Engineer: This site on a bacterial monooxygenase mixes aromatic and aliphatic side chains with lysine, arginine and acidic residues. A binder has to cover the greasy parts without stranding polar groups away from water. How does a three-helix minibinder manage that?

The target sequence is: MITALVQFKLPQPITVEKAKEIFLSTAPRYRDIDGLIRKYYLLSENGEVAGGVYLWRSHEDAEKLYTDAWRNLIAEKYSAEPTVQYFASPVIVDNLVGNIITDA

The starting binder is: SSEILKQGEKILDKVEKEGEGLNESAKLILIDELAAAFEDMYLLYLADPNPENLTESEINKYLDAFEKDAKDILEKLIKEQEAEQ

Computed backbone of the complex, before any changes:
Amino acid sequence: MITALVQFKLPQPITVEKAKEIFLSTAPRYRDIDGLIRKYYLLSENGEVAGGVYLWRSHEDAEKLYTDAWRNLIAEKYSAEPTVQYFASPVIVDNLVGNIITDA
Amino acid sequence: SSEILKQGEKILDKVEKEGEGLNESAKLILIDELAAAFEDMYLLYLADPNPENLTESEINKYLDAFEKDAKDILEKLIKEQEAEQ
Repeated sequence: MITALVQFKLPQPITVEKAKEIFLSTAPRYRDIDGLIRKYYLLSENGEVAGGVYLWRSHEDAEKLYTDAWRNLIAEKYSAEPTVQYFASPVIVDNLVGNIITDA
Repeated sequence: SSEILKQGEKILDKVEKEGEGLNESAKLILIDELAAAFEDMYLLYLADPNPENLTESEINKYLDAFEKDAKDILEKLIKEQEAEQ
């Protein structure tokens, strides 16, 4: 399993309440993504940075999204370049379900 | 949710359906980039200097710009898929 941390600077700070409105509108789009285990929408404490934490089943699944094509579209269309960082996530503690999840 | 969000969701549905012929990678990119474009549209709307004074026509300018961006994203992904063949 791997984690992608995606961040981008907002043109204006927003409140978590306003961010939640738009996040709830886009969230259903991610439910059908094969290989995406979890997505956390993020807003920084000062409201200036938004993003997402994506838990992917495999590096192969994540690479289908984070291609050169994806990066080029961002560079062409948006005034702020996002950052993307990858982390191995070999162990997950899930206290809501009471499980320790690991790669086989 | 507000009417601008409901109309934006309809634009997402329309453009995603138009992208049904894309390969798996391009469909993932379409979903993520469309969501980002939709989020950007709404944030620009909220940051308008006079949000209380926006007419329906002025709100529609935000939606129209988003739809154009969404279709441009789709067209670029189609062209890139064709270039890979």

Analyst: Binder helix 2 supplies most of the interface, flanked by helices 1 and 3. All structures and binding outcomes here are computed predictions, not measurements. Each variant is compared with the parent sequence, meaning the best design so far, and mutations always refer to the binder.

Engineer: What does L12D+F38L do?

Analyst: It is predicted to be strongly deleterious. In the parent sequence, L12 rests against target R29, and binder F38 covers target S25 and T26. The variant has no reliable bound arrangement. Aspartate might seem a natural partner for arginine, but both mutations remove nonpolar surface, which may matter more.

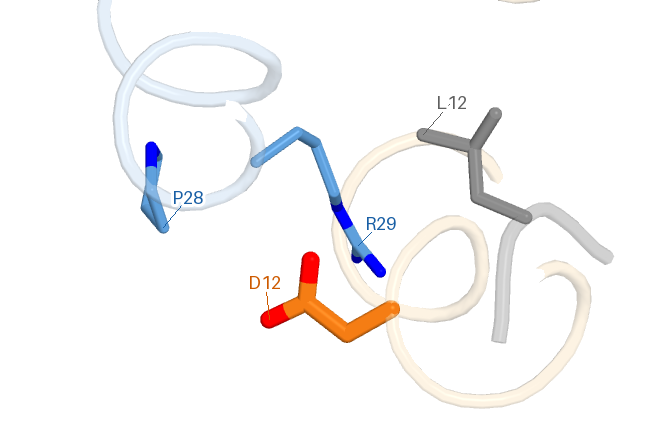
L12D laid onto the parent pose near target P28 and R29, with the old side chain gray, the new one orange and target residues blue. Here and below, any dashes link polar atoms that lie close in one sampled model; some don't hold up in repeat predictions, and the text doesn't count them.

Engineer: And Y42W+K76Y?

Analyst: That pair is also predicted to be strongly deleterious. Binder Y42 hydrogen-bonds to target E21 and touches I22, while binder K76 forms a salt bridge with target E76. Tryptophan lacks the hydroxyl and tyrosine lacks the charge. Either loss could matter, but the variant cannot be placed with confidence.

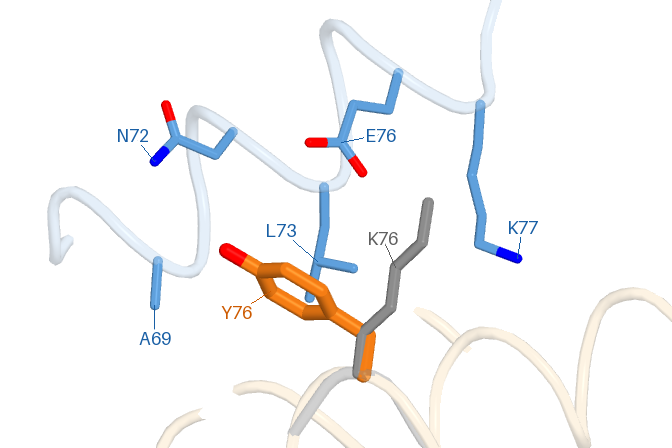
K76Y overlaid on the parent pose, near target L73, E76 and K77.

Engineer: How about D13N+K76R?

Analyst: The prediction is deleterious. The salt bridge from binder D13 to target R29 becomes a hydrogen bond, and binder R76, though still positive, loses lysine's hold on target L73 and E76. Binder E9 also leaves target S25. Chemically similar side chains need not preserve geometry.

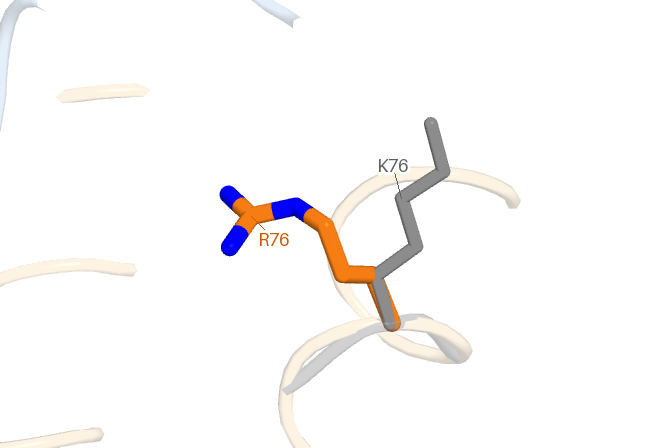
K76R, with the parent binder laid onto the variant's pose.

Engineer: What happens with S25Y+A37R?

Analyst: It is predicted to be strongly deleterious, with no dependable pose. Binder S25 normally hydrogen-bonds to the backbone of target K64, and the backbone of binder A37 bonds to target Y78. Such bonds need a close approach, which larger side chains probably obstruct.

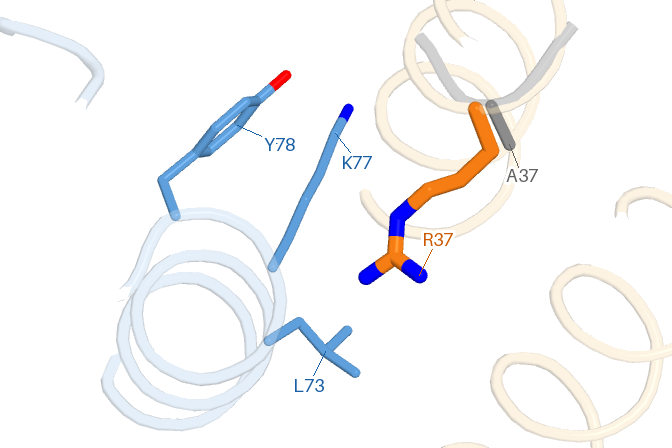
A37R beside target L73, K77 and Y78.

Engineer: And A36F+Y42V?

Analyst: A strongly deleterious effect is predicted. Binder A36 only grazes target Y78, but that need not mean there is room for a ring. Valine at binder position 42 cannot reproduce the hydrogen bond to target E21. Without a trustworthy pose, crowding and lost contact both remain possible.

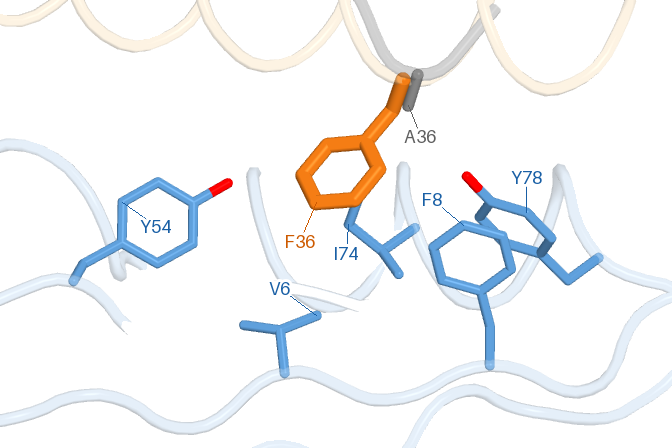
A36F with target F8, Y54, I74 and Y78.

Engineer: Where does E24D+D32S land?

Analyst: It is predicted to be deleterious. Binder D32 hydrogen-bonds to target Y30, Y54 and W70, whose hydroxyls and indole NH suit a carboxylate. Serine keeps only the contact with target L65. Shortening binder E24 loses its salt bridge to target K64. The binder shifts, and new bonds from its E39 to target K39 and Y41 apparently fail to compensate.

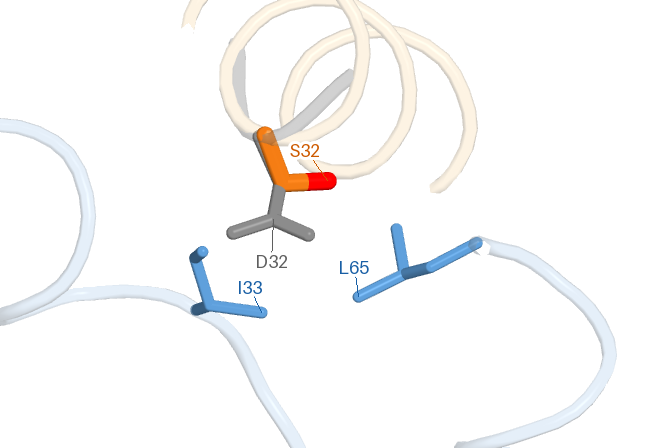
D32S near target I33 and L65, with the parent binder laid onto the new pose.

Engineer: What about D13N+L77P?

Analyst: This variant is predicted to be strongly deleterious, and its placement is uncertain. It removes a charge facing target R29 and a leucine lying against target L73. D13N did less harm alongside K76R, so proline distorting helix 3 is a plausible contributor.

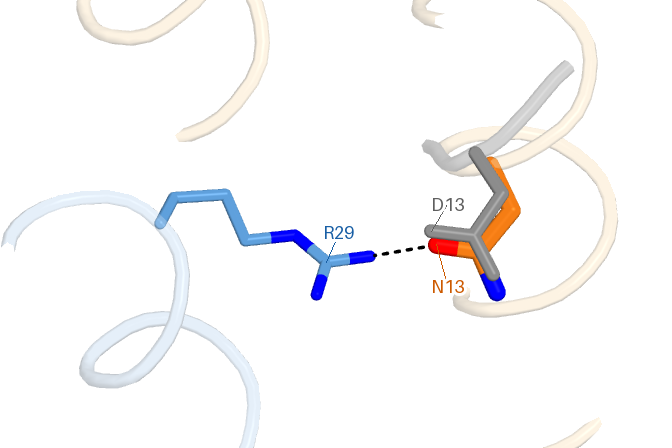
D13N beside target R29.

Engineer: How does D32S+E39I fare?

Analyst: The pair is predicted to be strongly deleterious. Besides removing the carboxylate that engages target Y30, Y54 and W70, it replaces binder E39, which touches target I22 and hydrogen-bonds to T26. No credible pose emerges, and isoleucine's own effect cannot be separated out.

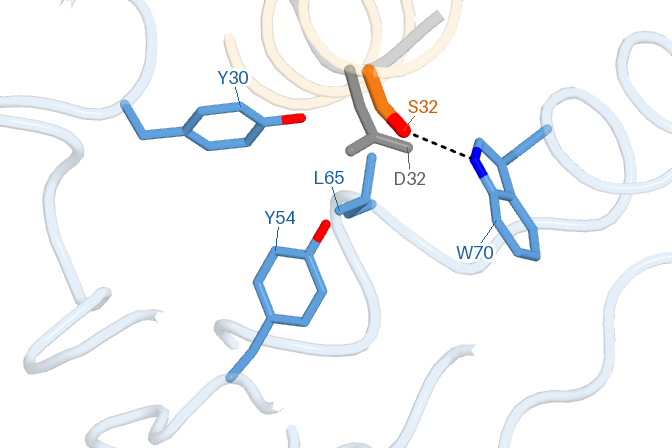
D32S among target Y30, Y54, L65 and W70.

Engineer: And S25Y+L46W?

Analyst: Strongly deleterious, according to the prediction, with no settled pose. In the parent sequence, S25 sits against target K64 and binder L46 against target K18. Both S25Y variants fare badly, which suggests crowding there, although each carries another enlargement.

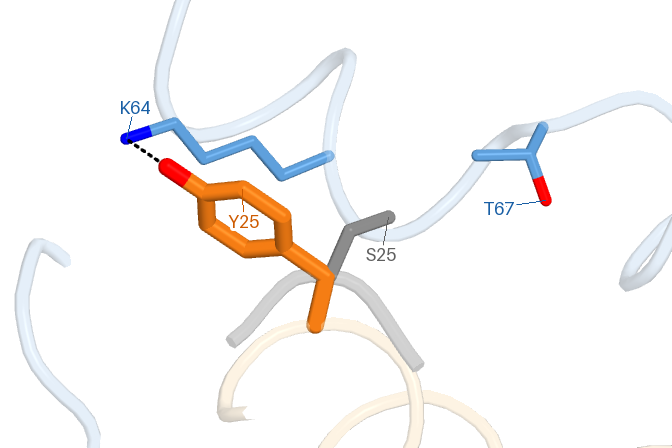
S25Y near target K64 and T67.

Engineer: What comes of I31E+E33I?

Analyst: The exchange is predicted to be strongly deleterious. Binder I31 lies against target R29 and I33, and binder E33 against target W70, L73 and I74. Isoleucine looks reasonable for the latter patch, so burying a charge at binder position 31 may be the problem. No reliable structure is available to check this.

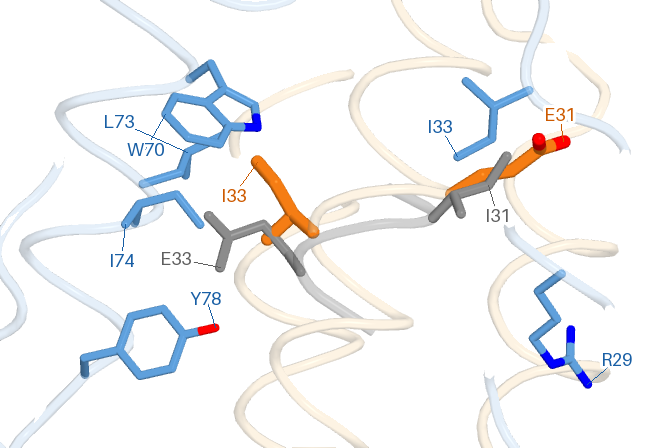
I31E+E33I with target R29, I33, W70, L73 and I74.

Engineer: What about E39M+S57E?

Analyst: It is predicted to be strongly beneficial and becomes the parent sequence. Binder M39 gives up glutamate's hydrogen bond to target T26, keeps I22 and reaches F23. A flexible, uncharged side chain probably suits those greasy neighbours better than a carboxylate that must shed water. The backbone of binder L43 also gains a hydrogen bond to target Q12. Binder position 57 has no persistent target contact before or after, making M39 the likelier cause, though it is not isolated.

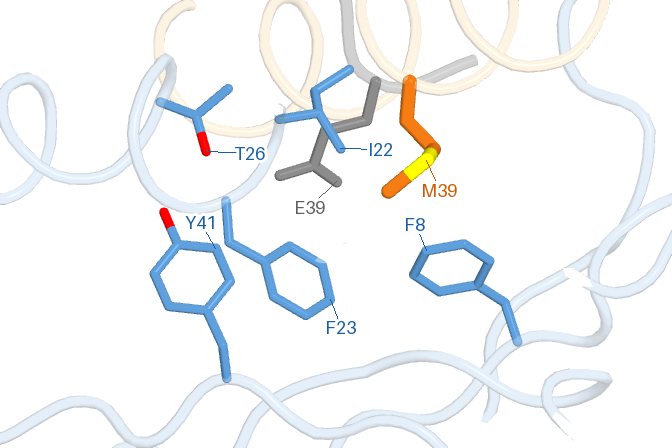
E39M among target F8, I22, F23, T26 and Y41.

Engineer: And E33V+D40A on that background?

Analyst: This is predicted to be beneficial, and both mutations join the parent sequence. Binder V33 loses target W70 but still meets L73 and I74, now with matching hydrocarbon. Binder position 40 stays peripheral, brushing target K77 instead of Y78. Binder M39 adds target Y78, and binder Y42 adds target I14 and K18. Removing acids near a nonpolar surface may let the helix settle better.

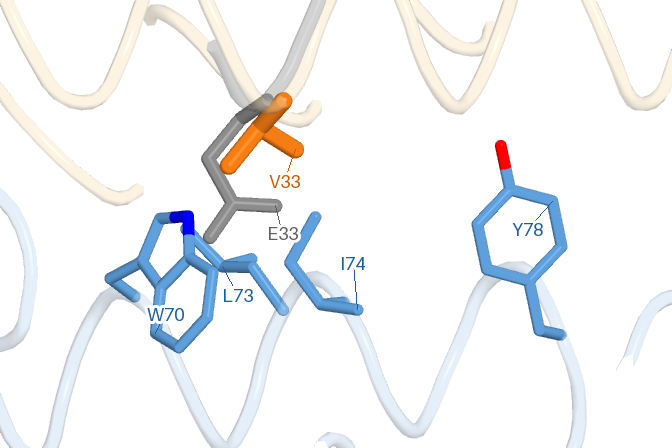
E33V beside target W70, L73, I74 and Y78.

Engineer: What does D32M+A47L do?

Analyst: It is predicted to be strongly deleterious, leaving no well-defined complex. Binder A47 only skims target Q12, whereas binder D32 holds the network with target Y30, Y54 and W70. Methionine is a poor hydrogen-bond acceptor, which seems the likelier explanation.

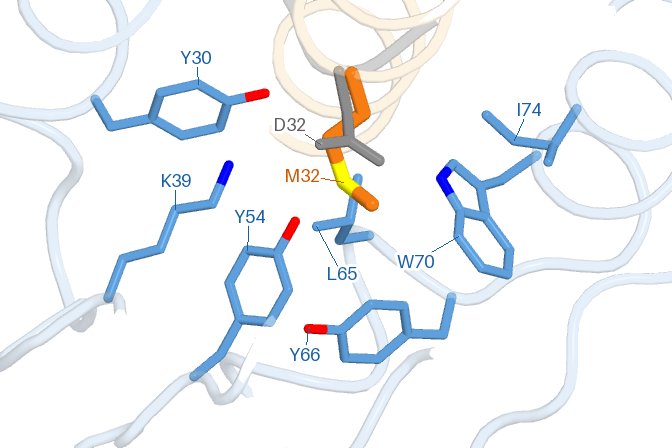
D32M laid onto the parent pose among target Y30, Y54, L65 and W70.

Engineer: How about E9H+D69W?

Analyst: The predicted effect is deleterious. Binder E9 hydrogen-bonds to target S25, while histidine bonds to that residue's backbone and to target R29. Binder D69 has a salt bridge to target K77 in the current parent sequence, and tryptophan keeps the contact without the charge pairing. That loss may outweigh histidine's new bonds.

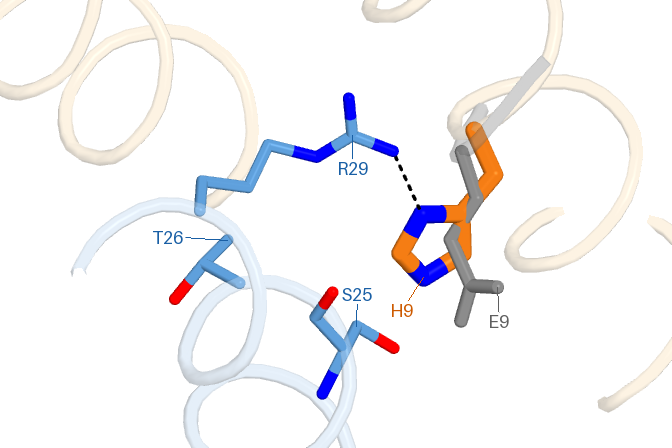
E9H near target S25, T26 and R29.

Engineer: And D32L+M39I?

Analyst: That variant is predicted to be strongly deleterious. Binder L32 fits against target Y30, I33 and L65, but aspartate's hydrogen bonds are gone. Binder I39 touches target I22 and T26 while missing F23 and Y78. The likely costs are target donors left without their partner and a branched side chain lacking methionine's reach.

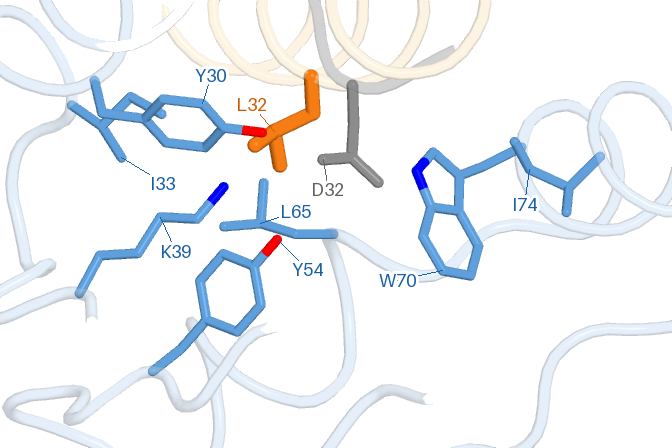
D32L among target Y30, I33, Y54, L65 and W70.

Engineer: What happens with E16G+L28M?

Analyst: It is predicted to be neutral, so the parent sequence stays. Glycine gives up binder E16's salt bridge to target R29. Binder M28 retains target I33, K64 and L65 and adds W56. A loss and a gain may cancel, or both may be unimportant.

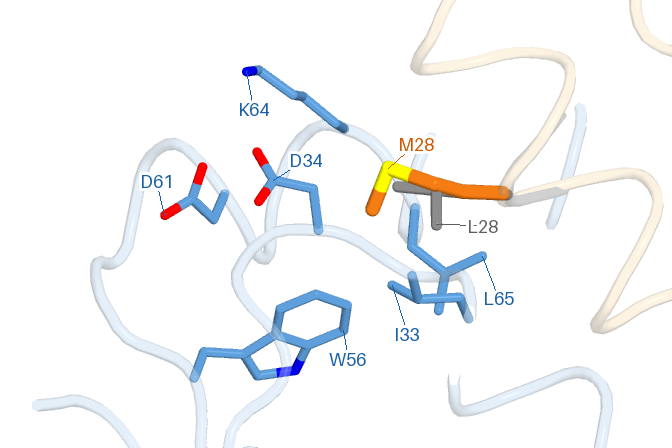
L28M with target I33, W56, K64 and L65.

Engineer: And I29V+L34A?

Analyst: This pair is predicted to be neutral too, and is not kept. Binder V29 holds on to target W70 but releases L65 and T67, while binder position 34 makes no lasting target contact either way. Some trimming appears tolerable here.

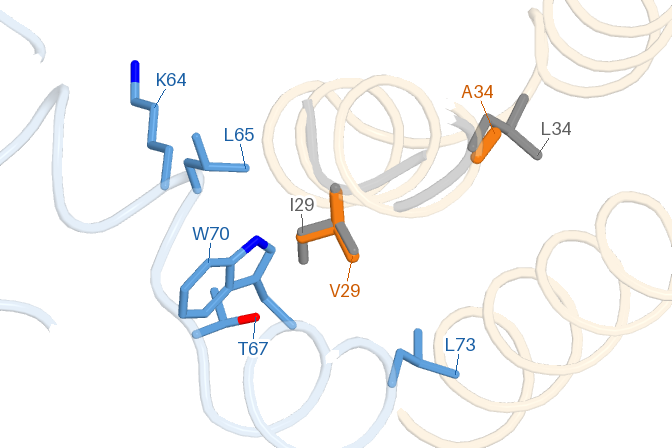
I29V+L34A with target L65, T67 and W70.

Engineer: How does I29M+D69K compare?

Analyst: It is predicted to be deleterious. Binder M29 keeps target W70 and trades L65 and T67 for A69. Binder K69 loses aspartate's salt bridge and hardly reaches target K77, plausibly through repulsion. Both variants lacking binder D69 fare worse, which suggests the acid is useful without proving it.

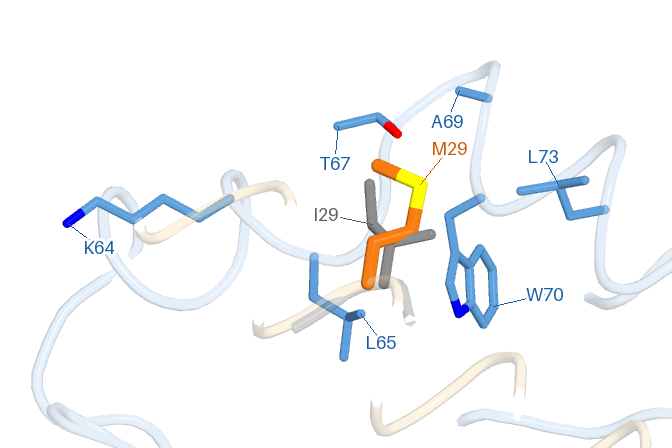
I29M near target L65, T67, A69 and W70.

Engineer: What about E9W+L28H?

Analyst: A deleterious outcome is predicted. Binder W9 lies across target S25 and R29 with hydrogen bonds to each, but binder L12 loses its contact with that arginine. Binder H28 keeps target I33 and bonds to the backbone of target D34, abandoning K64 and L65. The new interactions may not repay the nonpolar packing they displace.

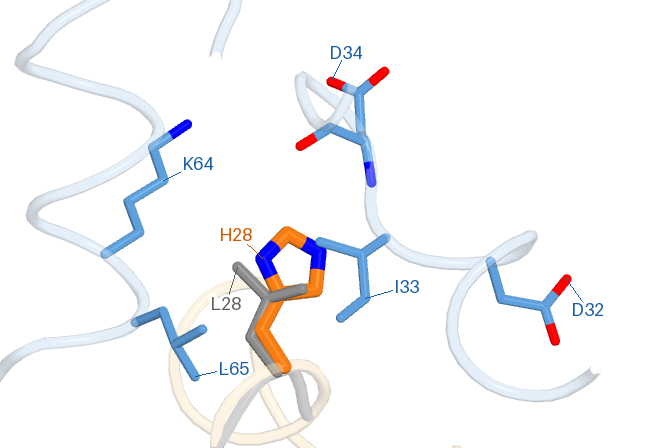
L28H beside target I33, D34, K64 and L65.

Engineer: Which design comes out best overall?

Analyst: The one carrying E33V+E39M+D40A+S57E, a combination predicted to be strongly beneficial relative to the start, with a confidently modelled interface.

Its sequence is: SSEILKQGEKILDKVEKEGEGLNESAKLILIDVLAAAFMAMYLLYLADPNPENLTEEEINKYLDAFEKDAKDILEKLIKEQEAEQ

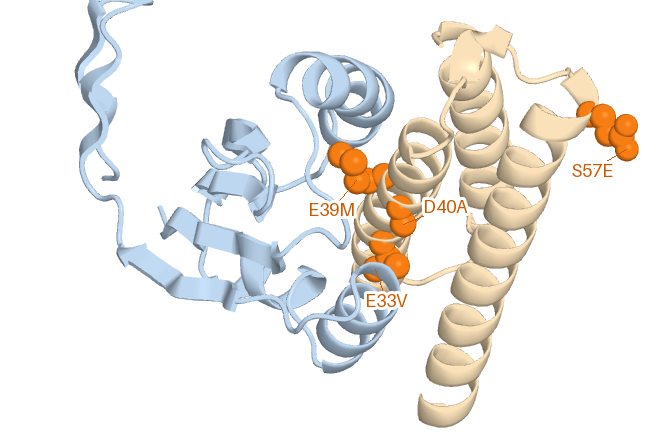
The final complex, with the target pale blue, the binder pale orange and side chains that differ from the start as orange spheres.

Engineer: So what does this target want from a binder?

Analyst: The predictions favor a polar anchor within a largely nonpolar helix 2. The anchor is binder D32, accepting hydrogen bonds from target Y30, Y54 and W70. Around it they favor aliphatic residues at binder positions 28, 29, 31 and 33, and methionine at 39 reaching target I22, F23 and Y78. Binder F38 and Y42 supply aromatic packing, with the tyrosine also bonding to target E21.

On the flanks, they favor complementary charges: binder D13 with target R29, binder E24 with target K64, binder D69 with target K77, and binder K76 with target E76.

They disfavor replacing the anchor, adding bulk at binder positions 25, 36 or 37, putting acids at 12 or 31, and placing proline at 77. Because the mutations come in pairs, each single-position preference is an inference. The pattern favors keeping charge where the target offers a well-matched partner and using nonpolar side chains where it presents a greasy surface.